# Side-chain changes in an antibody Fv modelled against a Streptomyces fatty-acid–CoA ligase

The site on the long-chain-fatty-acid–CoA ligase of Streptomyces ipomoeae poses a problem of mixed chemistry. Leucines, valines and prolines lie among charged side chains and exposed backbone, so a binder must cover nonpolar surface while finding partners for the polar groups it buries. The binder here is an antibody Fv. All structures and outcomes below are computed, and none is measured.

Target, possibly one domain of the enzyme: MVEGYPMAPLEIEQAIAAHPDVAAALVFGVPDADTGERAIALVEPEPGRRIDPAALLDHLSGRLGAYKHPSEIAVVEKLPVLSSGKLGRQRLAAEYTSSHTG

Starting Fv: VH: EVQLVESGGGLVQPDGSLRLSCAVSGYTFSNKGFWNWIRQTPGKGLEWVASVLLDTIKNYNPSVKGRITISRDGSKNTFYLQMNSLRAEDTAVYYCAKRVSGNGGYALDVWGQGTLVTVSS VL: DIQLTQSPSSLSASVGDRVTITCRASKSIRFGSNNRLNWYQQKPGRAPKLLIYAASNLGSGVPSRFSGSGSGTDFTLTISSLQPEDFATYYCQQYYILPYTFGQGTKVEIK

This is the structural model for those sequences.
């Protein structure tokens, strides 16, 4: 839930994936002290392409309301294979959160 | 406190293989999000080699891609760097480093003392 | 790749001096309000130690005489009053895009 809205990871993923240099995106929510929940995006580039995270964020400004923008974009070589949507995202969120608690 | 200790360095022939280990102690085990191998030479300084993000997402410096694999053994709190087809330019001190604090960023706040790999010419 | 260029490459200074080291990125490394730059200190024969994360945040246990500033492409590490234990090499590091890269280092020596 981002700023009182339920987080819609698929909507954010689709908006990111519309960028021509993006092969795929994977979005999940994590707890946030200020907003309740914030979106984290993992992004896999098309082969041979480079992605500038700030430019990708600008790309989203015409497609998503600002409150839906991911708070973090991590560009990775290869996205993980998830077993299924919600459960896979919940596992990533848990692993992200545990890395922030030590 | 969290401590990292590298091992497995040594002298190796060109085109040879070597496996480095990083033993982690002093913390409760978890998939602690951001794990890295960094290498250093006197002439080139610090170079990022590879990372594991969220236990499953592996990234490699293009300079080593295809020759290096990182992995983790959670039951032993050990991280590995498998190096193959070694070249003279791979000679360096290899550090394992990770983020431990929850204060954000991808800052590496715990480092091992390093292990030297020498590839004979 | 993002190249980080530090200035100066080396400097000589006395205990008590104010020391300033700069790091310039070949392109902006700012995402929103977050500048994806870290500073590390390294003494001979030892591993790097985190000083500053996200451009301006002090690492755990780091003395308050260290501070970081800057945004976008231009960043500064400041030591307000140099102490004997601060003679070391200092590196900036970006984590904005892969491959992650380090500056070439700035060696701070006793004058």
């Amino acid at each position: 839930m981002v700023e009182g809205y339920p987080m819609a990871p698929l909507e954010i993923e689709q908006a990111i994936a519309a960028h021509p240099d993006v092969a795929a995106a994977l979005v999940f929510g994590v707890p946030d002290a200020d907003t309740g929940e914030r979106a984290i995006a993992l992004v896999e580039p098309e082969p041979g392409r480079r992605i500038d995270p700030a430019a990708l964020l600008d790309h989203l400004s015409g497609r998503l309301g600002a409150y839906k923008h991911p708070s973090e974009i991590a560009v990775v070589e290869k996205l993980p294979v998830l077993s299924s949507g919600k459960l896979g995202r919940q596992r990533l969120a848990a692993e992200y959160t545990s890395s922030h608690t030590g | 406190e969290v401590q990292l200790v590298e091992s497995g360095g040594g002298l190796v022939q060109p085109d040879g293989s070597l496996r480095l280990s990083c033993a982690v102690s002093g913390y409760t085990f978890s998939n602690k999000g951001f794990w890295n191998w960094i290498r250093q030479t006197p002439g080139k300084g610090l170079e990022w080699v590879a990372s594991v993000l969220l236990d499953t997402i592996k990234n490699y410096n293009p300079s080593v891609k295809g020759r290096i694999t990182i992995s983790r053994d959670g039951s032993k709190n050990t991280f590995y760097l498998q190096m193959n087809s070694l070249r003279a330019e791979d000679t360096a001190v290899y550090y394992c480093a990770k983020r431990v604090s929850g204060n954000g960023g991808y800052a590496l706040d715990v480092w091992g003392q390093g292990t030297l790999v020498t590839v004979s010419s | 790749d993002i190249q980080l260029t530090q200035s100066p490459s080396s400097l000589s200074a006395s205990v008590g001096d104010r020391v300033t080291i700069t790091c310039r990125a070949s392109k902006s490394i700012r995402f929103g309000s977050n500048n994806r730059l870290n500073w590390y200190q390294q003494k001979p024969g030892r591993a790097p130690k985190l000083l500053i994360y996200a451009a301006s945040n002090l690492g755990s246990g780091v003395p308050s005489r260290f501070s970081g500033s800057g945004s976008g492409t231009d960043f500064t590490l400041t030591i307000s009053s140099l102490q004997p234990e601060d003679f070391a090499t200092y590196y900036c590091q970006q984590y904005y895009i892969l491959p992650y890269t380090f500056g070439q280092g700035t060696k701070v020596e006793i004058k």

Numbering runs sequentially along each chain and follows no antibody scheme. In the starting model, heavy-chain CDR-H2 covers target L42, V76, P80 and L92, while CDR-H3 reaches target E72, S99 and H100. The light chain lies against the target segment from R50 to L57 and the strand carrying I73. Each mutant is built from, and compared with, the best design so far, called the incumbent.

## 1. Heavy-chain G102V and light-chain F31Y

Relative to the incumbent, the mutant with heavy-chain G102V and light-chain F31Y is predicted to bind far worse. Heavy-chain G102, in CDR-H3, originally makes a backbone-to-backbone hydrogen bond with target H100, and light-chain F31, in CDR-L1, packs against target P53, L57, E72 and I73. The mutant yields no reliable model of the complex. Valine restricts the backbone and tyrosine brings a hydroxyl to a largely nonpolar patch, but their effects cannot be separated.

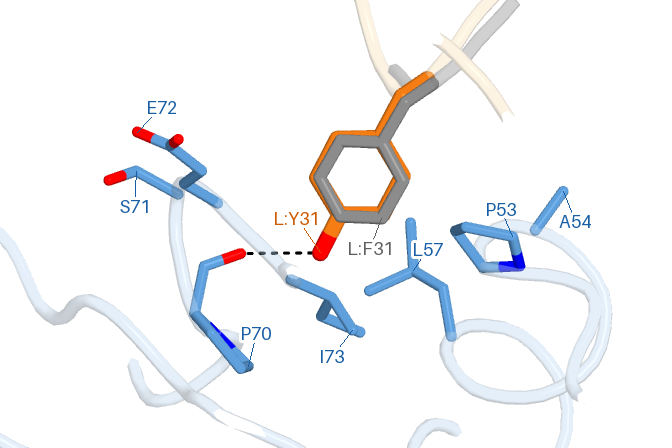
Light-chain F31Y near target P53, L57, E72 and I73, with the old side chain in gray, the new one in orange and target residues in blue. Only one of the repeated predictions is pictured each time, with dashes for its possible hydrogen bonds; only those that persist from model to model count as bonds in the text.

## 2. Heavy-chain G102Y

Heavy-chain G102Y alone is computed to be a strongly affinity-reducing change. Again the Fv cannot be placed with confidence, so there are no new contacts to compare with the glycine's hydrogen bond to target H100. The loop, as it sits in this design, may not accommodate the ring. The starting Fv remains the incumbent.

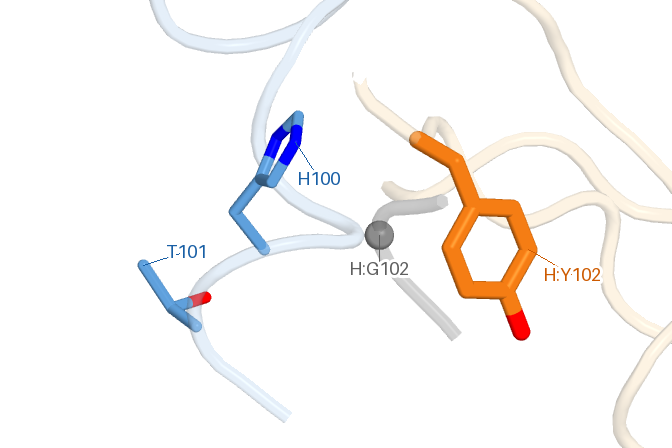
Heavy-chain G102Y near target H100 and T101.

## 3. Heavy-chain K32Y and S101N

For heavy-chain K32Y with S101N, the predicted outcome is a gain of affinity. In CDR-H1, K32 only grazes target S98 and S99, whereas Y32 packs against target E95 in the neighboring helix. In CDR-H3, S101 brushes target S99 and H100, and N101 only brushes H100. An aromatic ring plausibly offers the glutamate's methylene groups a firmer surface than a flexible lysine does, but neither change is tested alone. Both are carried forward.

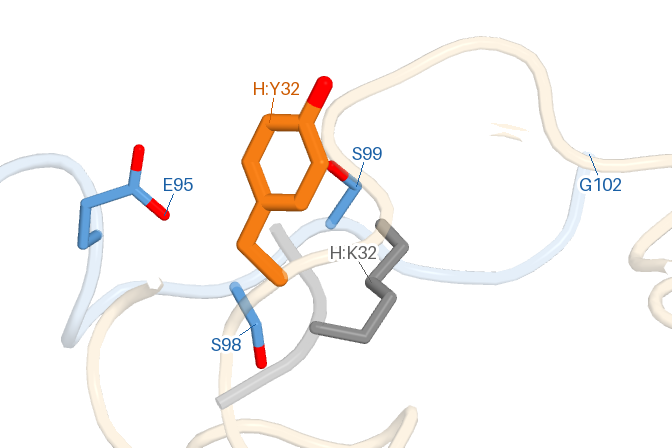
Heavy-chain K32Y near target E95, S98 and S99.

## 4. Light-chain I97N

Under light-chain I97N, modelled binding to the target is better. The isoleucine, in CDR-L3, packs against target P53. The asparagine instead hydrogen-bonds to the backbone of target I51 and packs against V75, while the adjacent light-chain L98 gains contact with target V76. A short amide suits exposed backbone, and the hydrogen bond may help seat the loop against the two valines. This mutant becomes the incumbent.

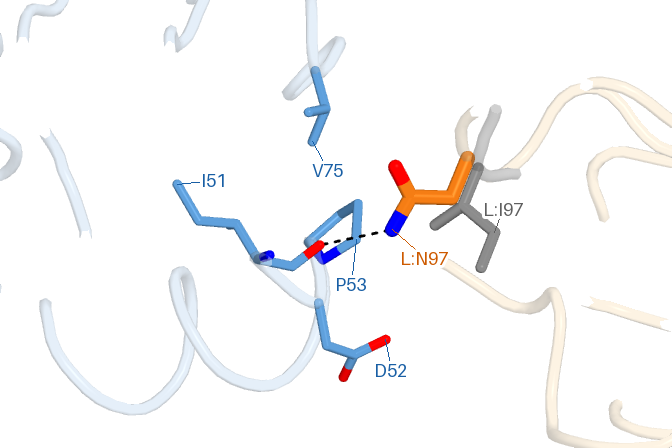
Light-chain I97N near target I51, D52, P53 and V75.

## 5. Heavy-chain L54F

With heavy-chain L54F, expected affinity stays about level. The leucine, in CDR-H2, already lies against target F28, L92, E95 and Y96. Phenylalanine keeps these contacts and also reaches target L42. The patch appears to accept either hydrophobic side chain without rewarding the larger one, and leucine is retained.

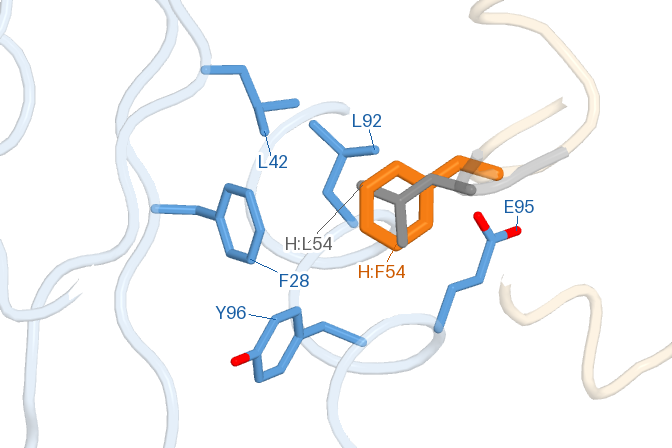
Heavy-chain L54F near target F28, L42, L92, E95 and Y96.

## 6. Heavy-chain T56Q and K58D

Compared with the incumbent, the mutant with heavy-chain T56Q and K58D is predicted to bind worse. Both positions lie in CDR-H2. Q56 packs against target P80, which threonine only skims, and heavy-chain D55 gains a salt bridge to target R91. Position 58 has only marginal contact with target E77 before and after, but now presents a like charge to it. Repulsion could outweigh the new contacts, although the pairing leaves the cause uncertain. Neither change is kept.

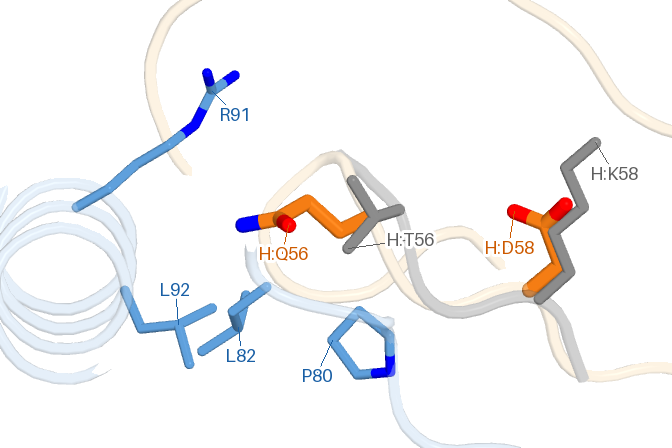
Heavy-chain T56Q and K58D, shown with target P80, L82, R91 and L92.

## 7. Heavy-chain T56V

In the modelled complex, heavy-chain T56V is a roughly affinity-neutral change. Replacing the hydroxyl with a methyl group turns a glancing contact with target P80 into proper packing. Since glutamine also packs there without an overall benefit, closer contact with this proline seems to be worth little by itself. Threonine stays.

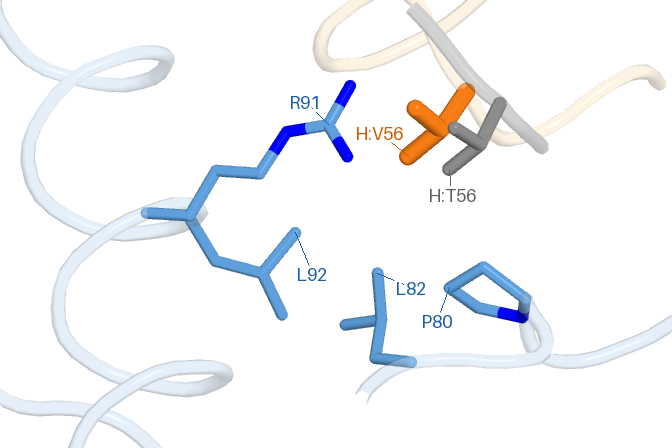
Heavy-chain T56V near target P80, L82, R91 and L92.

## 8. Heavy-chain V100I

For heavy-chain V100I, the prediction is essentially no change in affinity. This CDR-H3 valine lightly touches target S99, and isoleucine extends an equally light contact to target H100. The extra carbon probably buries too little surface to matter, and the incumbent stands.

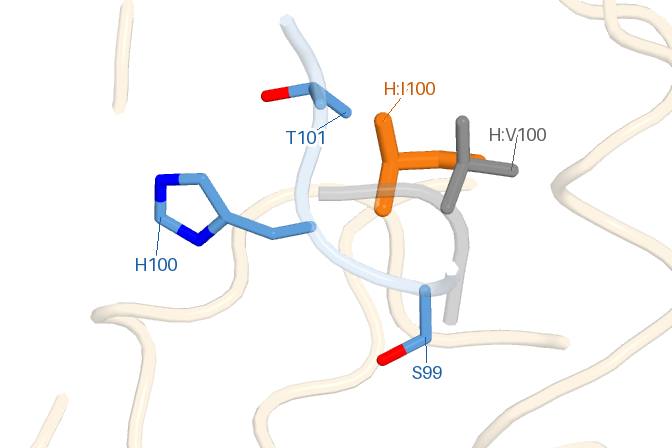
Heavy-chain V100I near target S99, H100 and T101.

## 9. Heavy-chain Y27L and light-chain F31H

Under heavy-chain Y27L and light-chain F31H, predicted binding is far worse. Heavy-chain Y27, in CDR-H1, has no consistent target contact, whereas light-chain F31 packs against target P53, A54, L57, S71, E72 and I73. The mutant has no dependable binding mode. As in mutant 1, a more polar ring replaces the phenylalanine, which suggests that this patch prefers a nonpolar one. Both mutants carry a second change, however, and Y27 could help shape its own loop. Both changes are dropped.

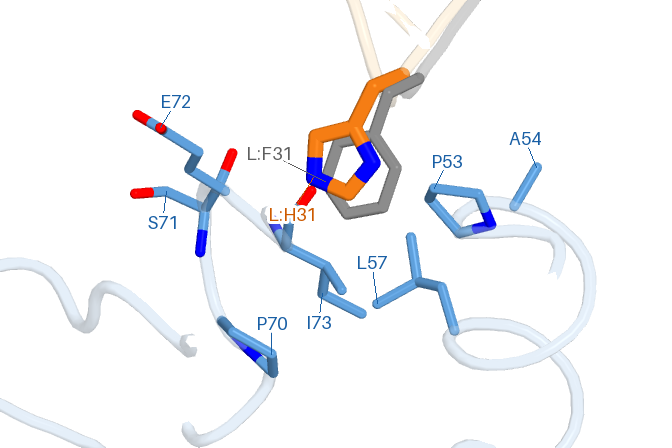
Light-chain F31H, laid onto the earlier design's pose, near target P53, A54, L57, E72 and I73.

## 10. Heavy-chain G102Y

With heavy-chain G102Y made on the present incumbent, expected affinity rises. The glycine by now has no stable target contact, and the tyrosine hydrogen-bonds to target H100. The Fv also shifts on the target. Heavy-chain F34 gains packing against target Y96, and heavy-chain L53 against target L92 and E95. Heavy-chain L54 leaves target F28 and Y96, and heavy-chain D55 escapes the like charge of target E95.

The same change fares far worse in mutant 2, before heavy-chain K32Y and S101N and light-chain I97N are present. Its value thus depends on the background, perhaps because the glycine no longer has a hydrogen bond to lose. This mutant becomes the incumbent.

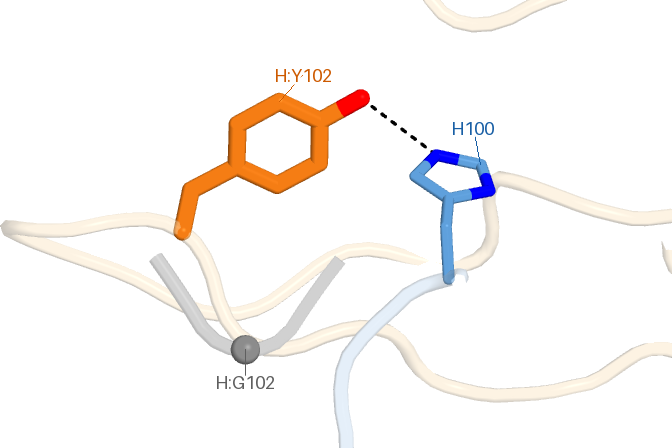
Heavy-chain G102Y near target H100, with the old binder laid onto the new pose.

## 11. Heavy-chain G33E

Relative to the incumbent, heavy-chain G33E is predicted to bind far worse. The CDR-H1 glycine hydrogen-bonds through its backbone to target E95, whereas the glutamate only grazes target S99. Heavy-chain F34 and L53 lose their packing against target Y96, and heavy-chain L54 loses target R91, while light-chain N97 gains contact with target P53. A side chain here probably blocks close approach to the helix, and a negative charge near E95 may add to the cost. Glycine is retained.

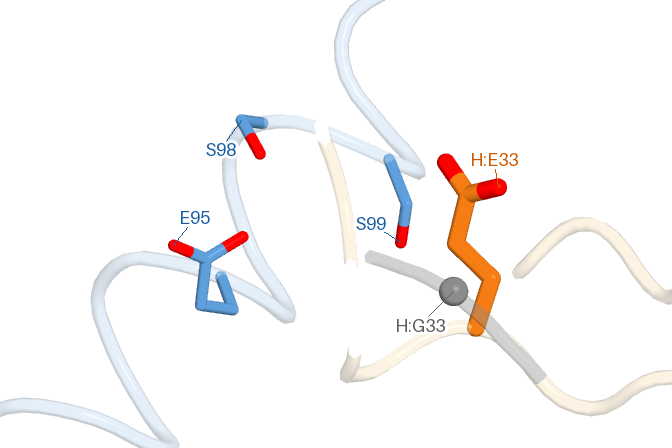
Heavy-chain G33E near target E95, S98 and S99.

## 12. Light-chain L98P

Light-chain L98P is computed to be an affinity-reducing change. The CDR-L3 leucine covers target V75 and V76, but proline reaches only V75. Polar contacts also rearrange. Heavy-chain N59 gains a hydrogen bond to the target V75 backbone, and heavy-chain K98 loses one to the target S99 backbone. Heavy-chain R99 trades its bond to the target Y96 backbone for one to the side chain, and adds a salt bridge to target E72. These gains apparently fail to offset the losses, and leucine stays.

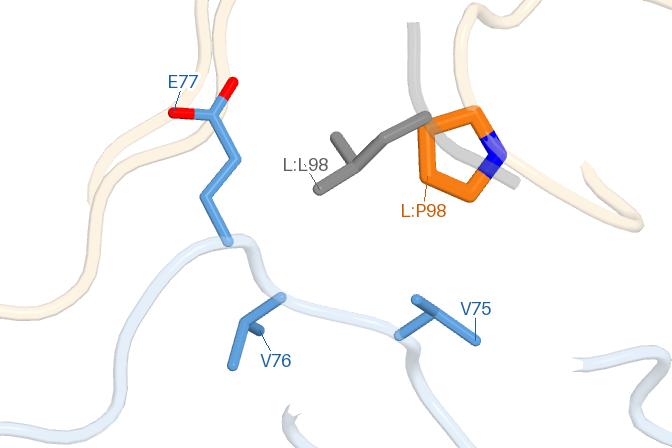
Light-chain L98P near target V75, V76 and E77.

## 13. Heavy-chain G33R and R99G

For heavy-chain G33R with R99G, the predicted outcome is a large loss of affinity. R33 gives up the glycine's hydrogen bond to target E95 and only brushes E95 and S99. In CDR-H3, R99 packs against target Y96 and hydrogen-bonds to its backbone, whereas G99 makes no lasting contact. The Fv shifts, and heavy-chain L53 and L54 lose target Y96 and R91 respectively, although heavy-chain N101 gains a hydrogen bond to target E72.

Both charges at position 33 are accompanied by the same lost hydrogen bond, which points to bulk as the problem, but removing R99 may also contribute. The incumbent is unchanged.

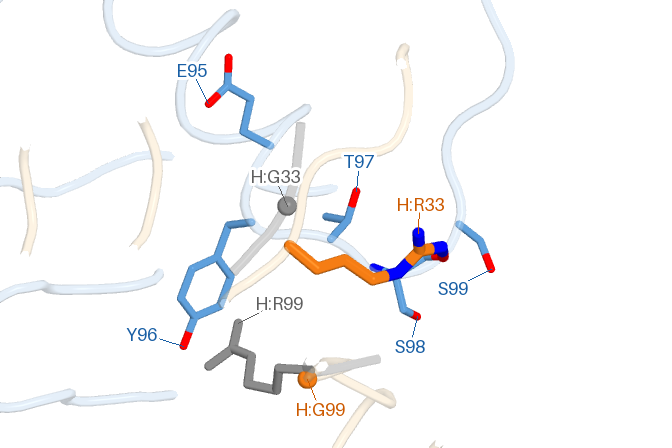
Heavy-chain G33R and R99G near target E95, Y96, T97, S98 and S99.

## 14. Heavy-chain V100H

Under heavy-chain V100H, modelled binding is worse. In the current pose the valine packs against target S99 and H100, while histidine makes only light contact with these and T101. Heavy-chain Y32 gains a backbone hydrogen bond to target E95, but heavy-chain R72 loses its salt bridge to E95, and heavy-chain K98 its bond to the target S99 backbone. Together with the earlier tolerance of isoleucine, this suggests that a branched aliphatic side chain fits better than a polar ring. Valine is kept.

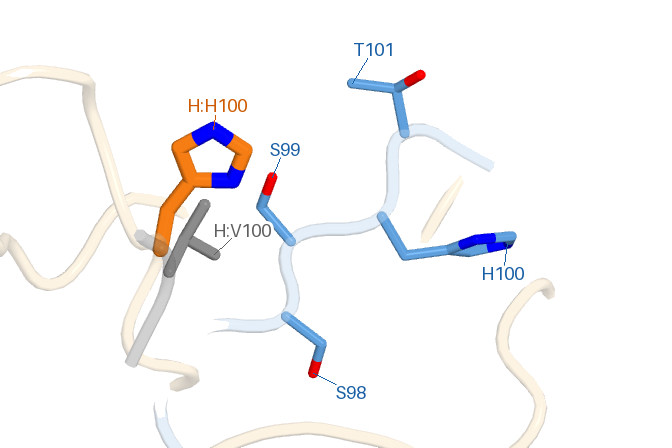
Heavy-chain V100H near target S98, S99, H100 and T101.

## 15. Light-chain Y96D

With light-chain Y96D, expected affinity falls sharply. The CDR-L3 tyrosine packs against target D52 and P53, and hydrogen-bonds to D52 and the backbone of A54. The mutant gives no trustworthy complex. Aspartate is probably too short to replace these contacts, and would bring a negative charge toward target D52. The change is discarded.

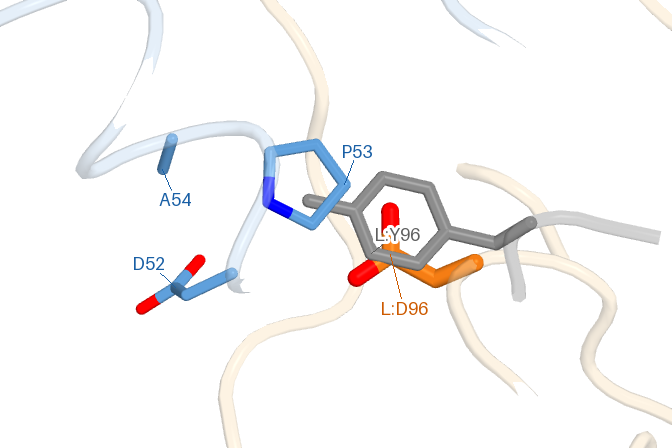
Light-chain Y96D near target D52, P53 and A54.

## The best design and what the site favors

The best design is mutant 10, which carries heavy-chain K32Y, S101N and G102Y and light-chain I97N. Its interface is modelled with confidence, and it is predicted to bind far better than the starting Fv.

Final Fv: VH: EVQLVESGGGLVQPDGSLRLSCAVSGYTFSNYGFWNWIRQTPGKGLEWVASVLLDTIKNYNPSVKGRITISRDGSKNTFYLQMNSLRAEDTAVYYCAKRVNYNGGYALDVWGQGTLVTVSS VL: DIQLTQSPSSLSASVGDRVTITCRASKSIRFGSNNRLNWYQQKPGRAPKLLIYAASNLGSGVPSRFSGSGSGTDFTLTISSLQPEDFATYYCQQYYNLPYTFGQGTKVEIK

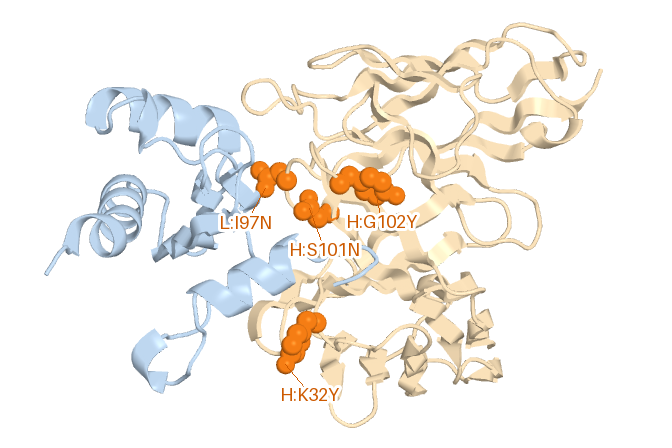
The whole final complex, with the target in pale blue, the binder in pale orange and side chains that differ from the start as orange spheres.

At the target helix from R91 to T97, the predictions favor close backbone approach by heavy-chain G33, flanked by aromatic Y32 and F34, with heavy-chain L53, L54 and R99 supplying further packing. Along target T97 to H100, they favor hydrogen bonds from heavy-chain K98, N101 and Y102, beside a branched aliphatic residue at heavy-chain position 100. The benefit of Y102 appears only after the other retained changes are in place.

On the light chain, the predictions favor tyrosine at 96 against target D52 and P53, asparagine at 97 for the target I51 backbone, and leucine at 98 over target V75 and V76. Less conclusively, they favor phenylalanine at 31 against target P53, L57 and I73.

Extra hydrophobic contact at heavy-chain positions 54, 56 and 100 brings no clear predicted gain in the backgrounds tested. The changes to avoid are long side chains at heavy-chain 33, histidine at heavy-chain 100, proline at light-chain 98, and acidic residues facing target D52, E95 or, possibly, E77.